The target was a putative restriction endonuclease domain-containing protein from Actinomycetes.

Target sequence: MSFFARHLDSAAPPELDALCRFTVDIDRQNRPEPDVAVLRSDALGSHEQTRVPATAVVLVVEVVGPDSVSRDRETKPLKYARAKIPHYWRVENEDGRAAVHVFELEPTTGSYTSVGIFRERMKADAPFSVNLDLTGIRTRHGRGK

Starting minibinder: SASPKQERWFYYFLRKNGIRSEEEVYRAFEELLDEFAEHFGISREEGRAIVLELIGEFVEELERAAQ

The predicted pose of the binder on its target:
């Protein structure tokens, strides 16, 4: 979703880039294209590099709908956690409004732990300072045109 | 001129879309410009100048790589 990529990229320090659907190389069989990935800028070396190693990824954002397959909600975060990606956000559509579920990797378990759920406004300090107006994310039903 | 983030984003777009030649980048030009302007929150006119400059740099790199 371009809203998250634009706003995360704008808020990110210069050492981080936020990109839509850029391939993340976890292993030969797992090369997801998360809706948004925040990654270290030095991982984008030569123009021939088509994917980023998972070790350079700081945050993954996945936007899921109410009709999304439940395995996508369960399977993808397990792969990101095994890849040691520190931050994971799942954006749910709740009646045309965004709800951001924020997770953080617990190093001792290797699993994501819920930090919170944000509606209307999201303020976070990790992976960097973020203050997002989530009411700007609207479906067609919520805007009247 | 392009900022470092803008330059990196430009190459992200090329890689993601499999663009490897001058002909291919110009074929995708309108989509490239639309996405660039949206991502960086600038007008299409401002984006056009920057994107054309980045395309020029890309073409120069292609020519160097062919030697």
């Amino acid at each position: 979703m371009s809203f998250f990529a634009r706003h995360l990229d704008s808020a990110a320090p210069p050492e981080l880039d936020a990109l839509c659907r850029f391939t993340v190389d976890i292993d030969r069989q797992n090369r997801p294209e998360p809706d948004v990935a925040v990654l270290r800028s030095d991982a984008l070396g030569s123009h021939e590099q088509t994917r980023v190693p998972a070790t350079a990824v700081v945050l993954v954002v996945e936007v899921v709908g109410p009709d999304s397959v439940s395995r996508d909600r369960e399977t993808k975060p397990l792969k990101y956690a095994r890849a040691k990606i520190p931050h994971y956000w799942r954006v749910e559509n709740e009646d045309g409004r965004a709800a951001v579920h924020v997770f953080e990797l617990e190093p001792t378990t290797g699993s994501y732990t819920s930090v919170g759920i944000f509606r209307e406004r999201m303020k976070a300090d990790a992976p960097f300072s973020v203050n997002l107006d989530l009411t700007g994310i609207r479906t067609r039903h919520g805007r009247g045109k | 001129s392009a900022s470092p983030k803008q330059e990196r984003w430009f190459y992200y777009f090329l890689r993601k879309n499999g663009i490897r030649s001058e002909e291919e980048v110009y074929r995708a030009f309108e989509e490239l410009l639309d996405e660039f302007a949206e991502h960086f929150g600038i007008s299409r006119e401002e984006g056009r100048a920057i994107v054309l400059e980045l395309i020029g740099e890309f073409v120069e790199e292609l020519e160097r790589a062919a030697q």

All structures and binding outcomes described here were predicted computationally, not measured.

The first mutant changed binder Tyr12 to Phe, in helix 1, where the tyrosine rested against the target's Leu19 and Phe22. Predicted binding was weaker than for the starting design. Phenylalanine kept both contacts, so packing did not explain the loss, though the missing hydroxyl presumably had some value.

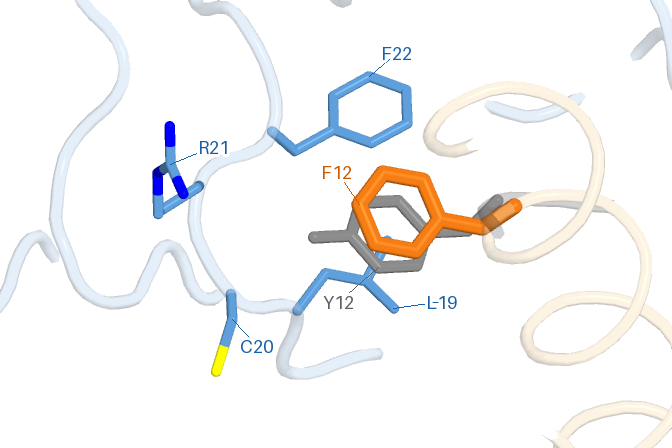
Tyr12 to Phe, with the old side chain in gray, the new one in orange and target residues, including Leu19 and Phe22, in blue. Only one of the repeated predictions is pictured each time, with dashes for its possible hydrogen bonds; a bond that most other predictions lack is treated as absent in the text.

Next came Lys5 to Glu, also in helix 1. The lysine formed salt bridges with target Asp9 and Asp17 and a hydrogen bond to the backbone of target Leu16. Predicted affinity fell sharply. The binder could not be placed reliably, probably because a negative charge now faced acidic side chains.

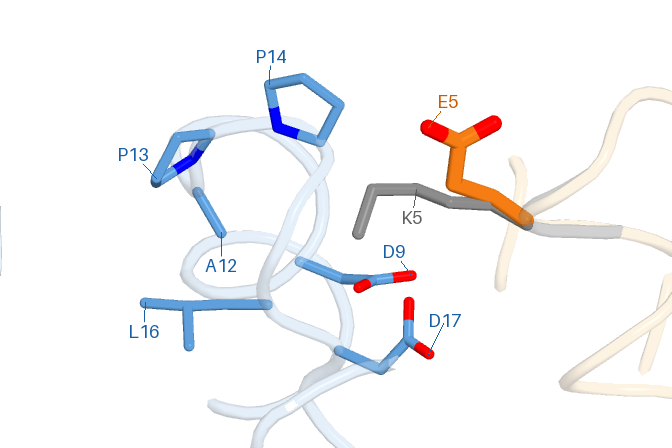
Lys5 to Glu, overlaid on the earlier design's pose beside target Asp9, Leu16 and Asp17.

In helix 2, His39 to Glu replaced a ring that lay against target Ala5 and Asp9 and hydrogen-bonded to the latter. This swap was predicted to destabilize the complex severely. No dependable binding geometry emerged, and repulsion from Asp9 was again a likely cause.

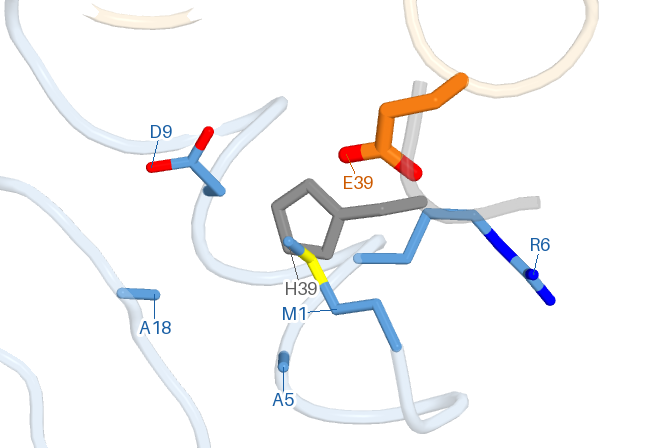
His39 to Glu near target Ala5, Arg6 and Asp9.

Arg15 to Ser shortened a helix 1 residue that touched target His47 and Gln49 and hydrogen-bonded to the backbone of Ser46, His47 and Gln49 in that loop. Predicted binding was stronger, and this mutant became the current lead. Serine retained only the bond to Gln49, but binder Tyr11, Tyr12 and Leu14 gained contacts with target Ser46, Cys20 and His47, respectively. A smaller side chain may have let the helix settle more comfortably against the target.

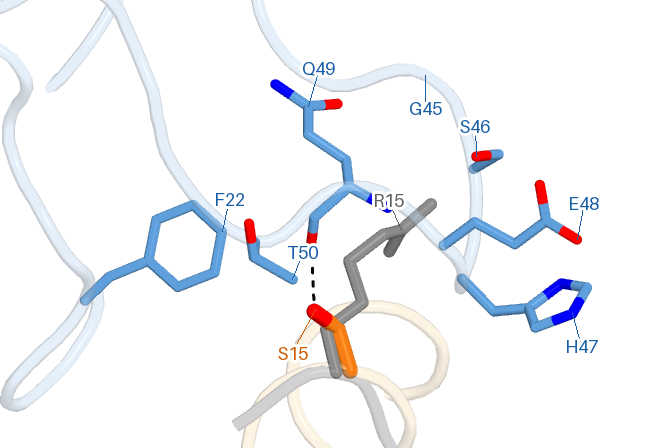
Arg15 to Ser alongside target Ser46, His47, Glu48 and Gln49.

With Ser15 in place, Lys16 to Phe removed a positive charge on helix 1 that sat close to target Arg21. The swap was predicted to weaken binding greatly. The new ring lay against Arg21, and the contacts offered no clear explanation. Relieving an apparent charge conflict was evidently no guarantee of a gain.

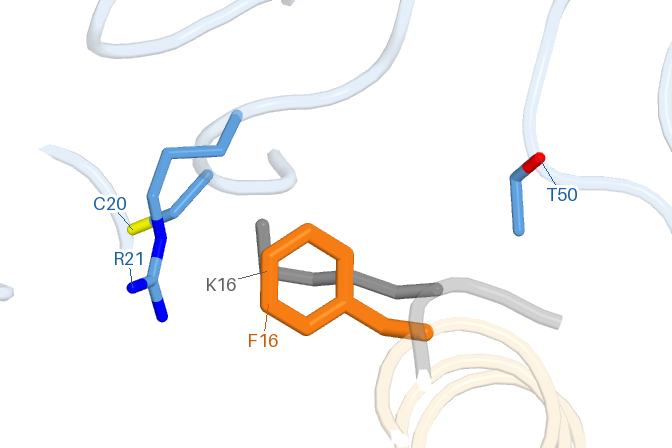
Lys16 to Phe with target Cys20, Arg21 and Thr50.

Tyr12 to Leu followed. In the current lead, the tyrosine touched target Leu19, Cys20 and Phe22 and hydrogen-bonded to the Cys20 backbone. Predicted affinity fell. Leucine reached target Leu19, Phe22 and Leu44, and binder Lys16 picked up a bond to the Cys20 backbone. However, binder Lys5 lost its salt bridge to target Asp17, and binder Arg8 lost its packing against target Asp17 and Ser41. Hydrophobic contact alone seemed a poor substitute for tyrosine's ring and hydroxyl.

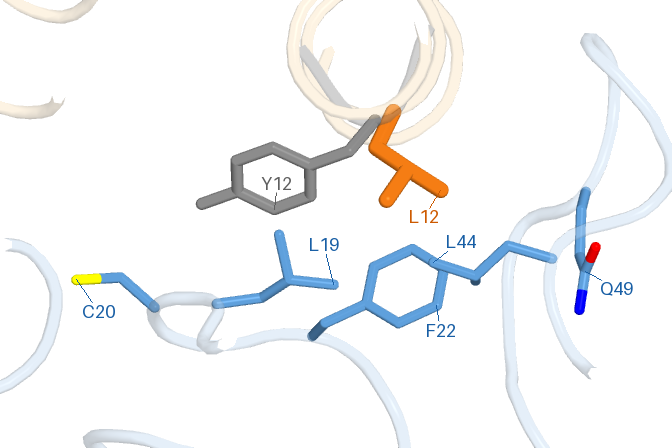
Tyr12 to Leu among target Leu19, Cys20, Phe22 and Leu44.

Lys5 to Ile put a branched hydrocarbon where the amine had engaged target Asp9, Asp17 and the Leu16 backbone. Predicted binding was much weaker. The binder adopted a different pose, with Ile5 against target Phe22 and His47, suggesting that the lysine's polar contacts had helped set the orientation of the whole binder.

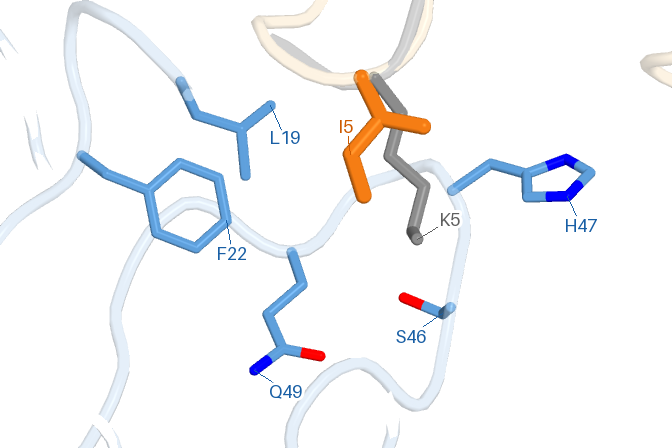
Lys5 to Ile, with the earlier binder superimposed on the new pose near target Phe22 and His47.

Further along helix 1, Leu14 to Thr altered a residue that leaned on target His47. This was predicted to diminish binding. Threonine only grazed the histidine, and binder Tyr12 lost its packing against target Cys20. The shorter, more polar side chain probably covered the histidine ring less well.

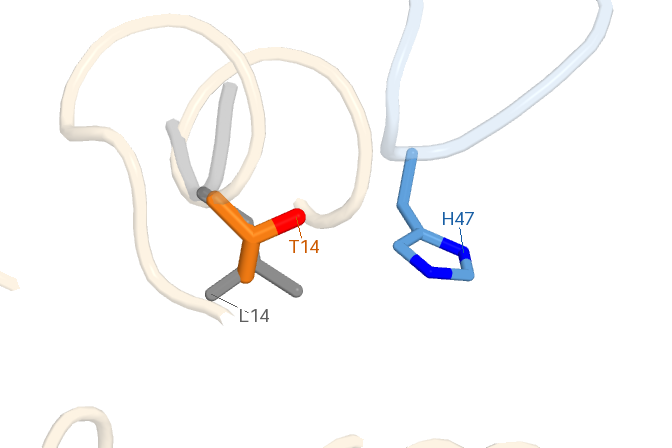
Leu14 to Thr next to target His47.

Lys5 to Glu was then tried in the Ser15 background, where the lysine still bonded to target Asp9, Asp17 and Leu16. Predicted affinity fell steeply. As before, there was no trustworthy pose, consistent with a carboxylate being repelled by this acidic patch.

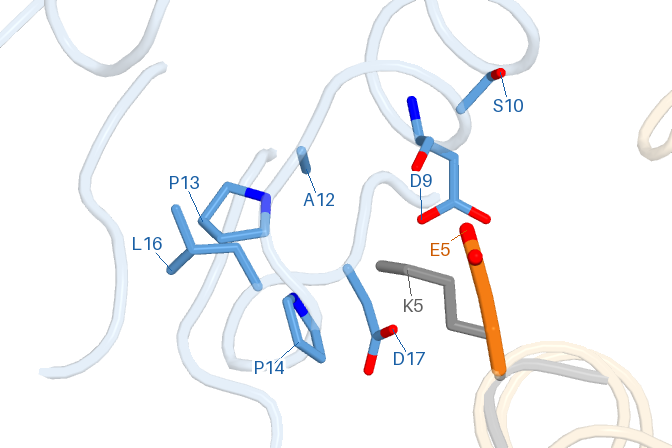
Lys5 to Glu, placed on the earlier design's pose with target Asp9, Pro14, Leu16 and Asp17.

Over in helix 3, Phe58 to Arg exchanged an aromatic ring that contacted target His47 for a long, positive side chain. The swap was predicted to boost binding, and it joined Ser15 in the current lead. Arg58 formed a salt bridge with target Glu48, binder Ser15 also touched Glu48, and binder Arg8 gained a hydrogen bond to the backbone of target Pro14. The new charge pairing plausibly outweighed the packing lost at target Ser46, Cys20 and His47, which included the contact from binder Leu14.

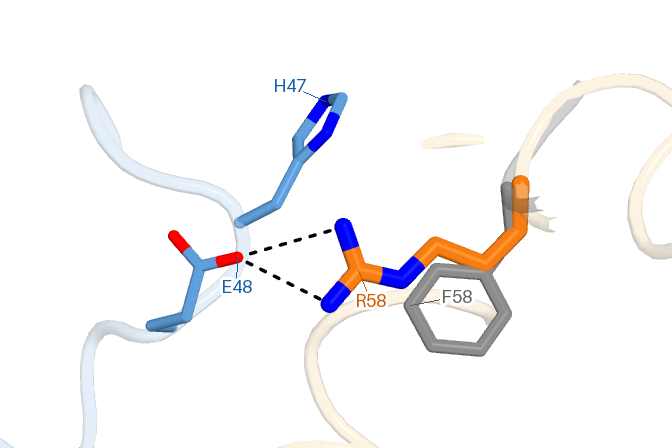
Phe58 to Arg beside target His47 and Glu48.

Lys5 to Met kept a long, flexible side chain but removed the amine, which now made a salt bridge with target Asp9 and hydrogen bonds to the backbone of target Asp9 and Leu16. Predicted binding was far weaker. No convincing docked arrangement was found, implying that length could not stand in for charge and hydrogen bonding.

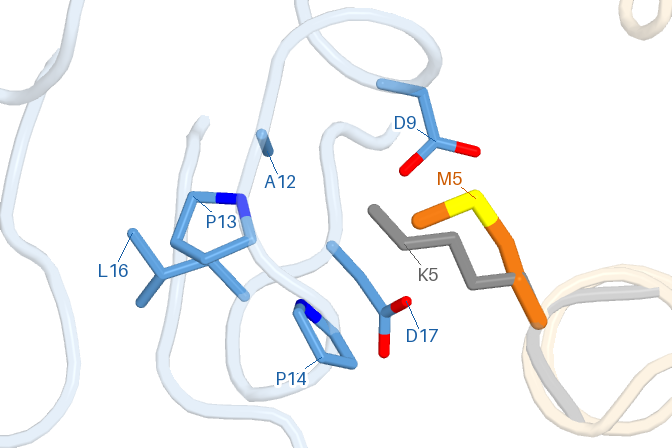
Lys5 to Met, overlaid on the earlier design's pose near target Asp9, Leu16 and Asp17.

Ser15 to Arg restored the original residue where serine touched target Glu48 and bonded to the backbone of target Gln49. This was predicted to destabilize the complex substantially. Arginine contacted target Phe22, Leu44, His47 and Gln49 and bonded to the Ser46 and Gln49 backbone. Meanwhile, binder Lys5 lost its bond to the target Asp9 backbone, and binder Arg8 lost its bond to target Ser41 and its contact with Leu44. The bulky residue appeared to gain local contacts at the expense of those earlier in the helix.

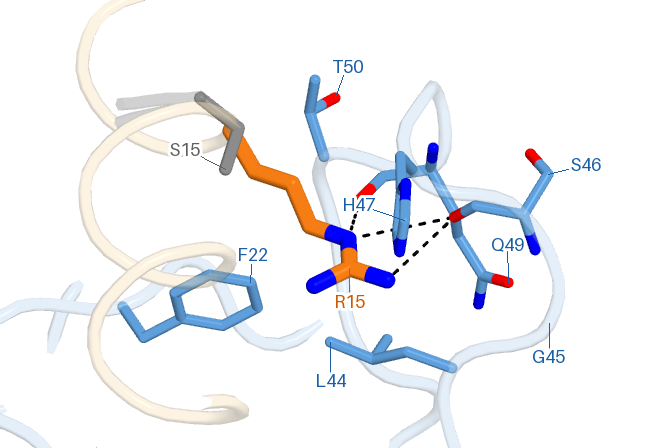
Ser15 to Arg with target Phe22, Leu44, Ser46, His47 and Gln49.

Tyr11 to Ser took away a helix 1 ring that rested on target His47. Predicted affinity fell a long way. Serine scarcely reached the histidine, and although binder Arg58 now touched it, binder Lys5, Arg8 and Ser15 each gave up an interaction. The tyrosine may have braced the helix against this target loop.

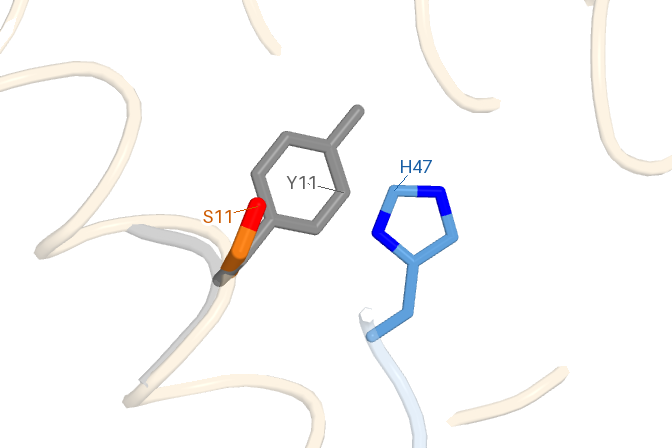
Tyr11 to Ser next to target His47.

Lys5 to Arg changed the shape of the positive group that engaged target Asp9 and the Leu16 backbone. Predicted binding was essentially unchanged, and the current lead kept its lysine. Arginine formed salt bridges with target Asp9 and Asp17 and bonded to the backbone of target Asp9, Ala12, Pro13 and Leu16, while binder Arg8 lost its bond to target Pro14. The site seemed to accept either positively charged donor, with no net reward for the extra bonds.

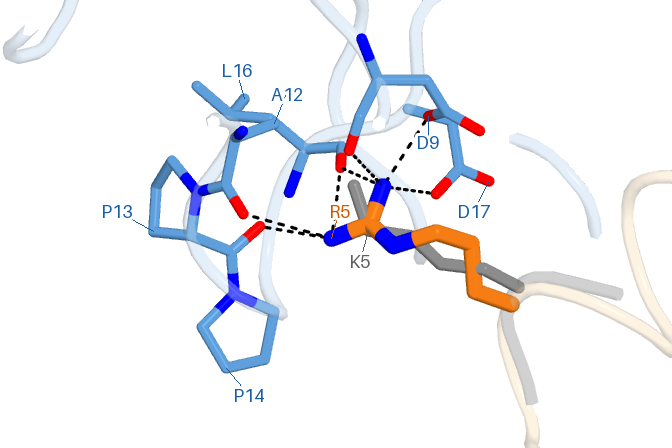
Lys5 to Arg among target Asp9, Ala12, Pro13, Leu16 and Asp17.

Lys5 to Glu came up again, now alongside Ser15 and Arg58, replacing the same links to target Asp9 and Leu16. It was predicted to diminish binding drastically. The pose was once more unresolved, so the salt bridge from helix 3 apparently could not offset a reversed charge here.

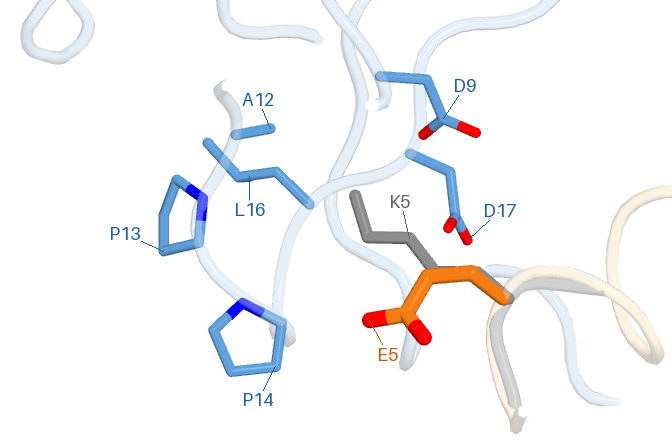
Lys5 to Glu, superimposed on the earlier design's pose by target Asp9, Leu16 and Asp17.

Tyr12 to Arg introduced a charge where the ring sat on target Leu19 and Phe22 and the residue bonded to the Cys20 backbone. Predicted binding was much weaker. The complex could not be modelled with confidence, perhaps because burying a charged group against that hydrophobic patch was too costly.

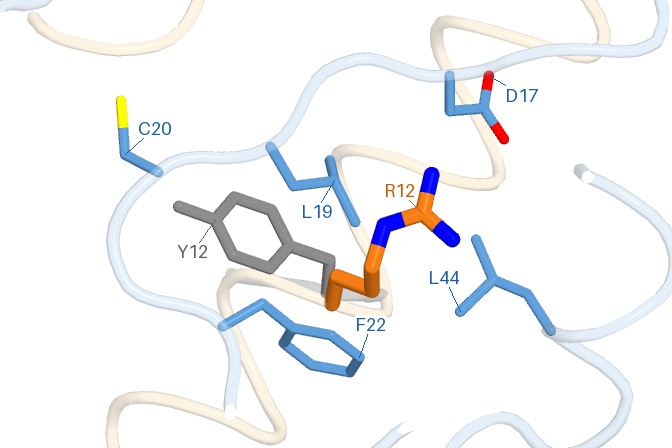
Tyr12 to Arg, placed on the earlier design's pose beside target Leu19, Cys20 and Phe22.

Back in helix 2, Glu38 to Tyr replaced a residue that hydrogen-bonded to target Ser2. Predicted affinity rose, and the swap was carried into the current lead. Tyrosine lay across target Met1, Ser2 and Arg6, and its backbone hydrogen-bonded to Arg6. Binder Lys5 gained a contact with target Pro14, while binder Arg8 lost its bond there. The broad ring probably covered the target's N-terminal surface better than glutamate had.

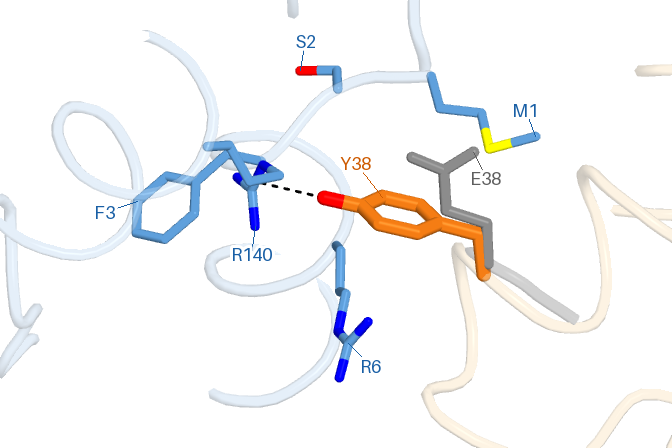
Glu38 to Tyr with target Met1, Ser2, Phe3 and Arg6.

Tyr11 to Asn put a small amide in place of the ring resting on target His47. This swap was predicted to weaken binding and was not kept. Asparagine touched target Ser46 and His47, and binder Leu14 regained His47, but binder Lys5, Ser15 and Lys16 lost packing against target Pro14, Glu48 and Arg21, respectively. As with serine, a small polar residue seemed to support the helix less well than tyrosine.

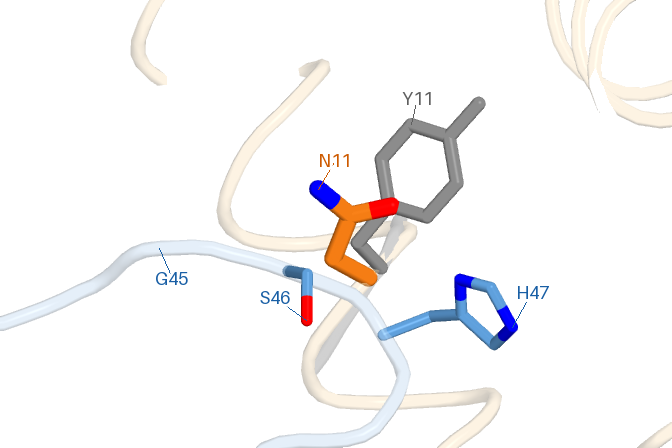
Tyr11 to Asn near target Gly45, Ser46 and His47.

The best design overall combined Arg15 to Ser, Phe58 to Arg and Glu38 to Tyr. Its predicted binding was far stronger than that of the starting design, and its interface was modelled with confidence.

Final sequence: SASPKQERWFYYFLSKNGIRSEEEVYRAFEELLDEFAYHFGISREEGRAIVLELIGERVEELERAAQ

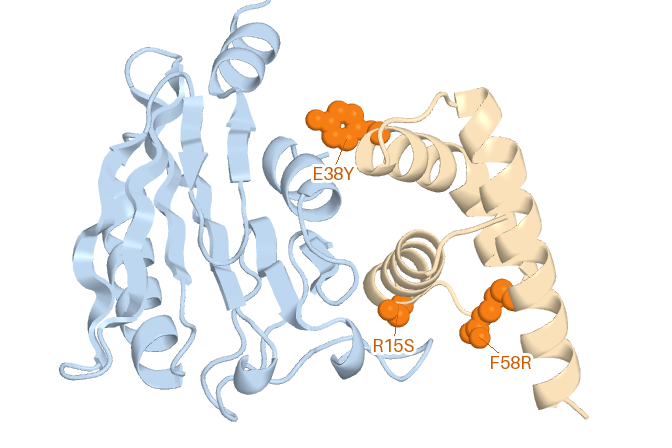
The whole final complex, with the target in pale blue, the binder in pale orange and the side chains that differ from the start as orange spheres.

Taken together, the predictions favored an interface carried mainly by binder helix 1. Position 5 needed a positive hydrogen-bond donor, Lys or Arg, for target Asp9 and the nearby backbone. Tyrosine was preferred at position 11, against target His47, and at position 12, where it combined packing on target Leu19 and Phe22 with a bond to the Cys20 backbone. A small serine suited position 15. Binder Arg8 paired with target Asp17 but was never varied. On the other helices, the predictions favored tyrosine at 38 over the target's N-terminus, histidine at 39 beside target Asp9, and arginine at 58 opposite target Glu48.

The predictions argued most strongly against glutamate at binder positions 5 or 39, hydrophobic residues at 5, serine at 11, arginine at 12 or 15, and phenylalanine in place of Lys16. Asparagine at 11, phenylalanine or leucine at 12 and threonine at 14 carried smaller but clear predicted costs. Extra contacts at one residue were a poor guide on their own, so a swap was best judged by what it did across the whole modelled interface.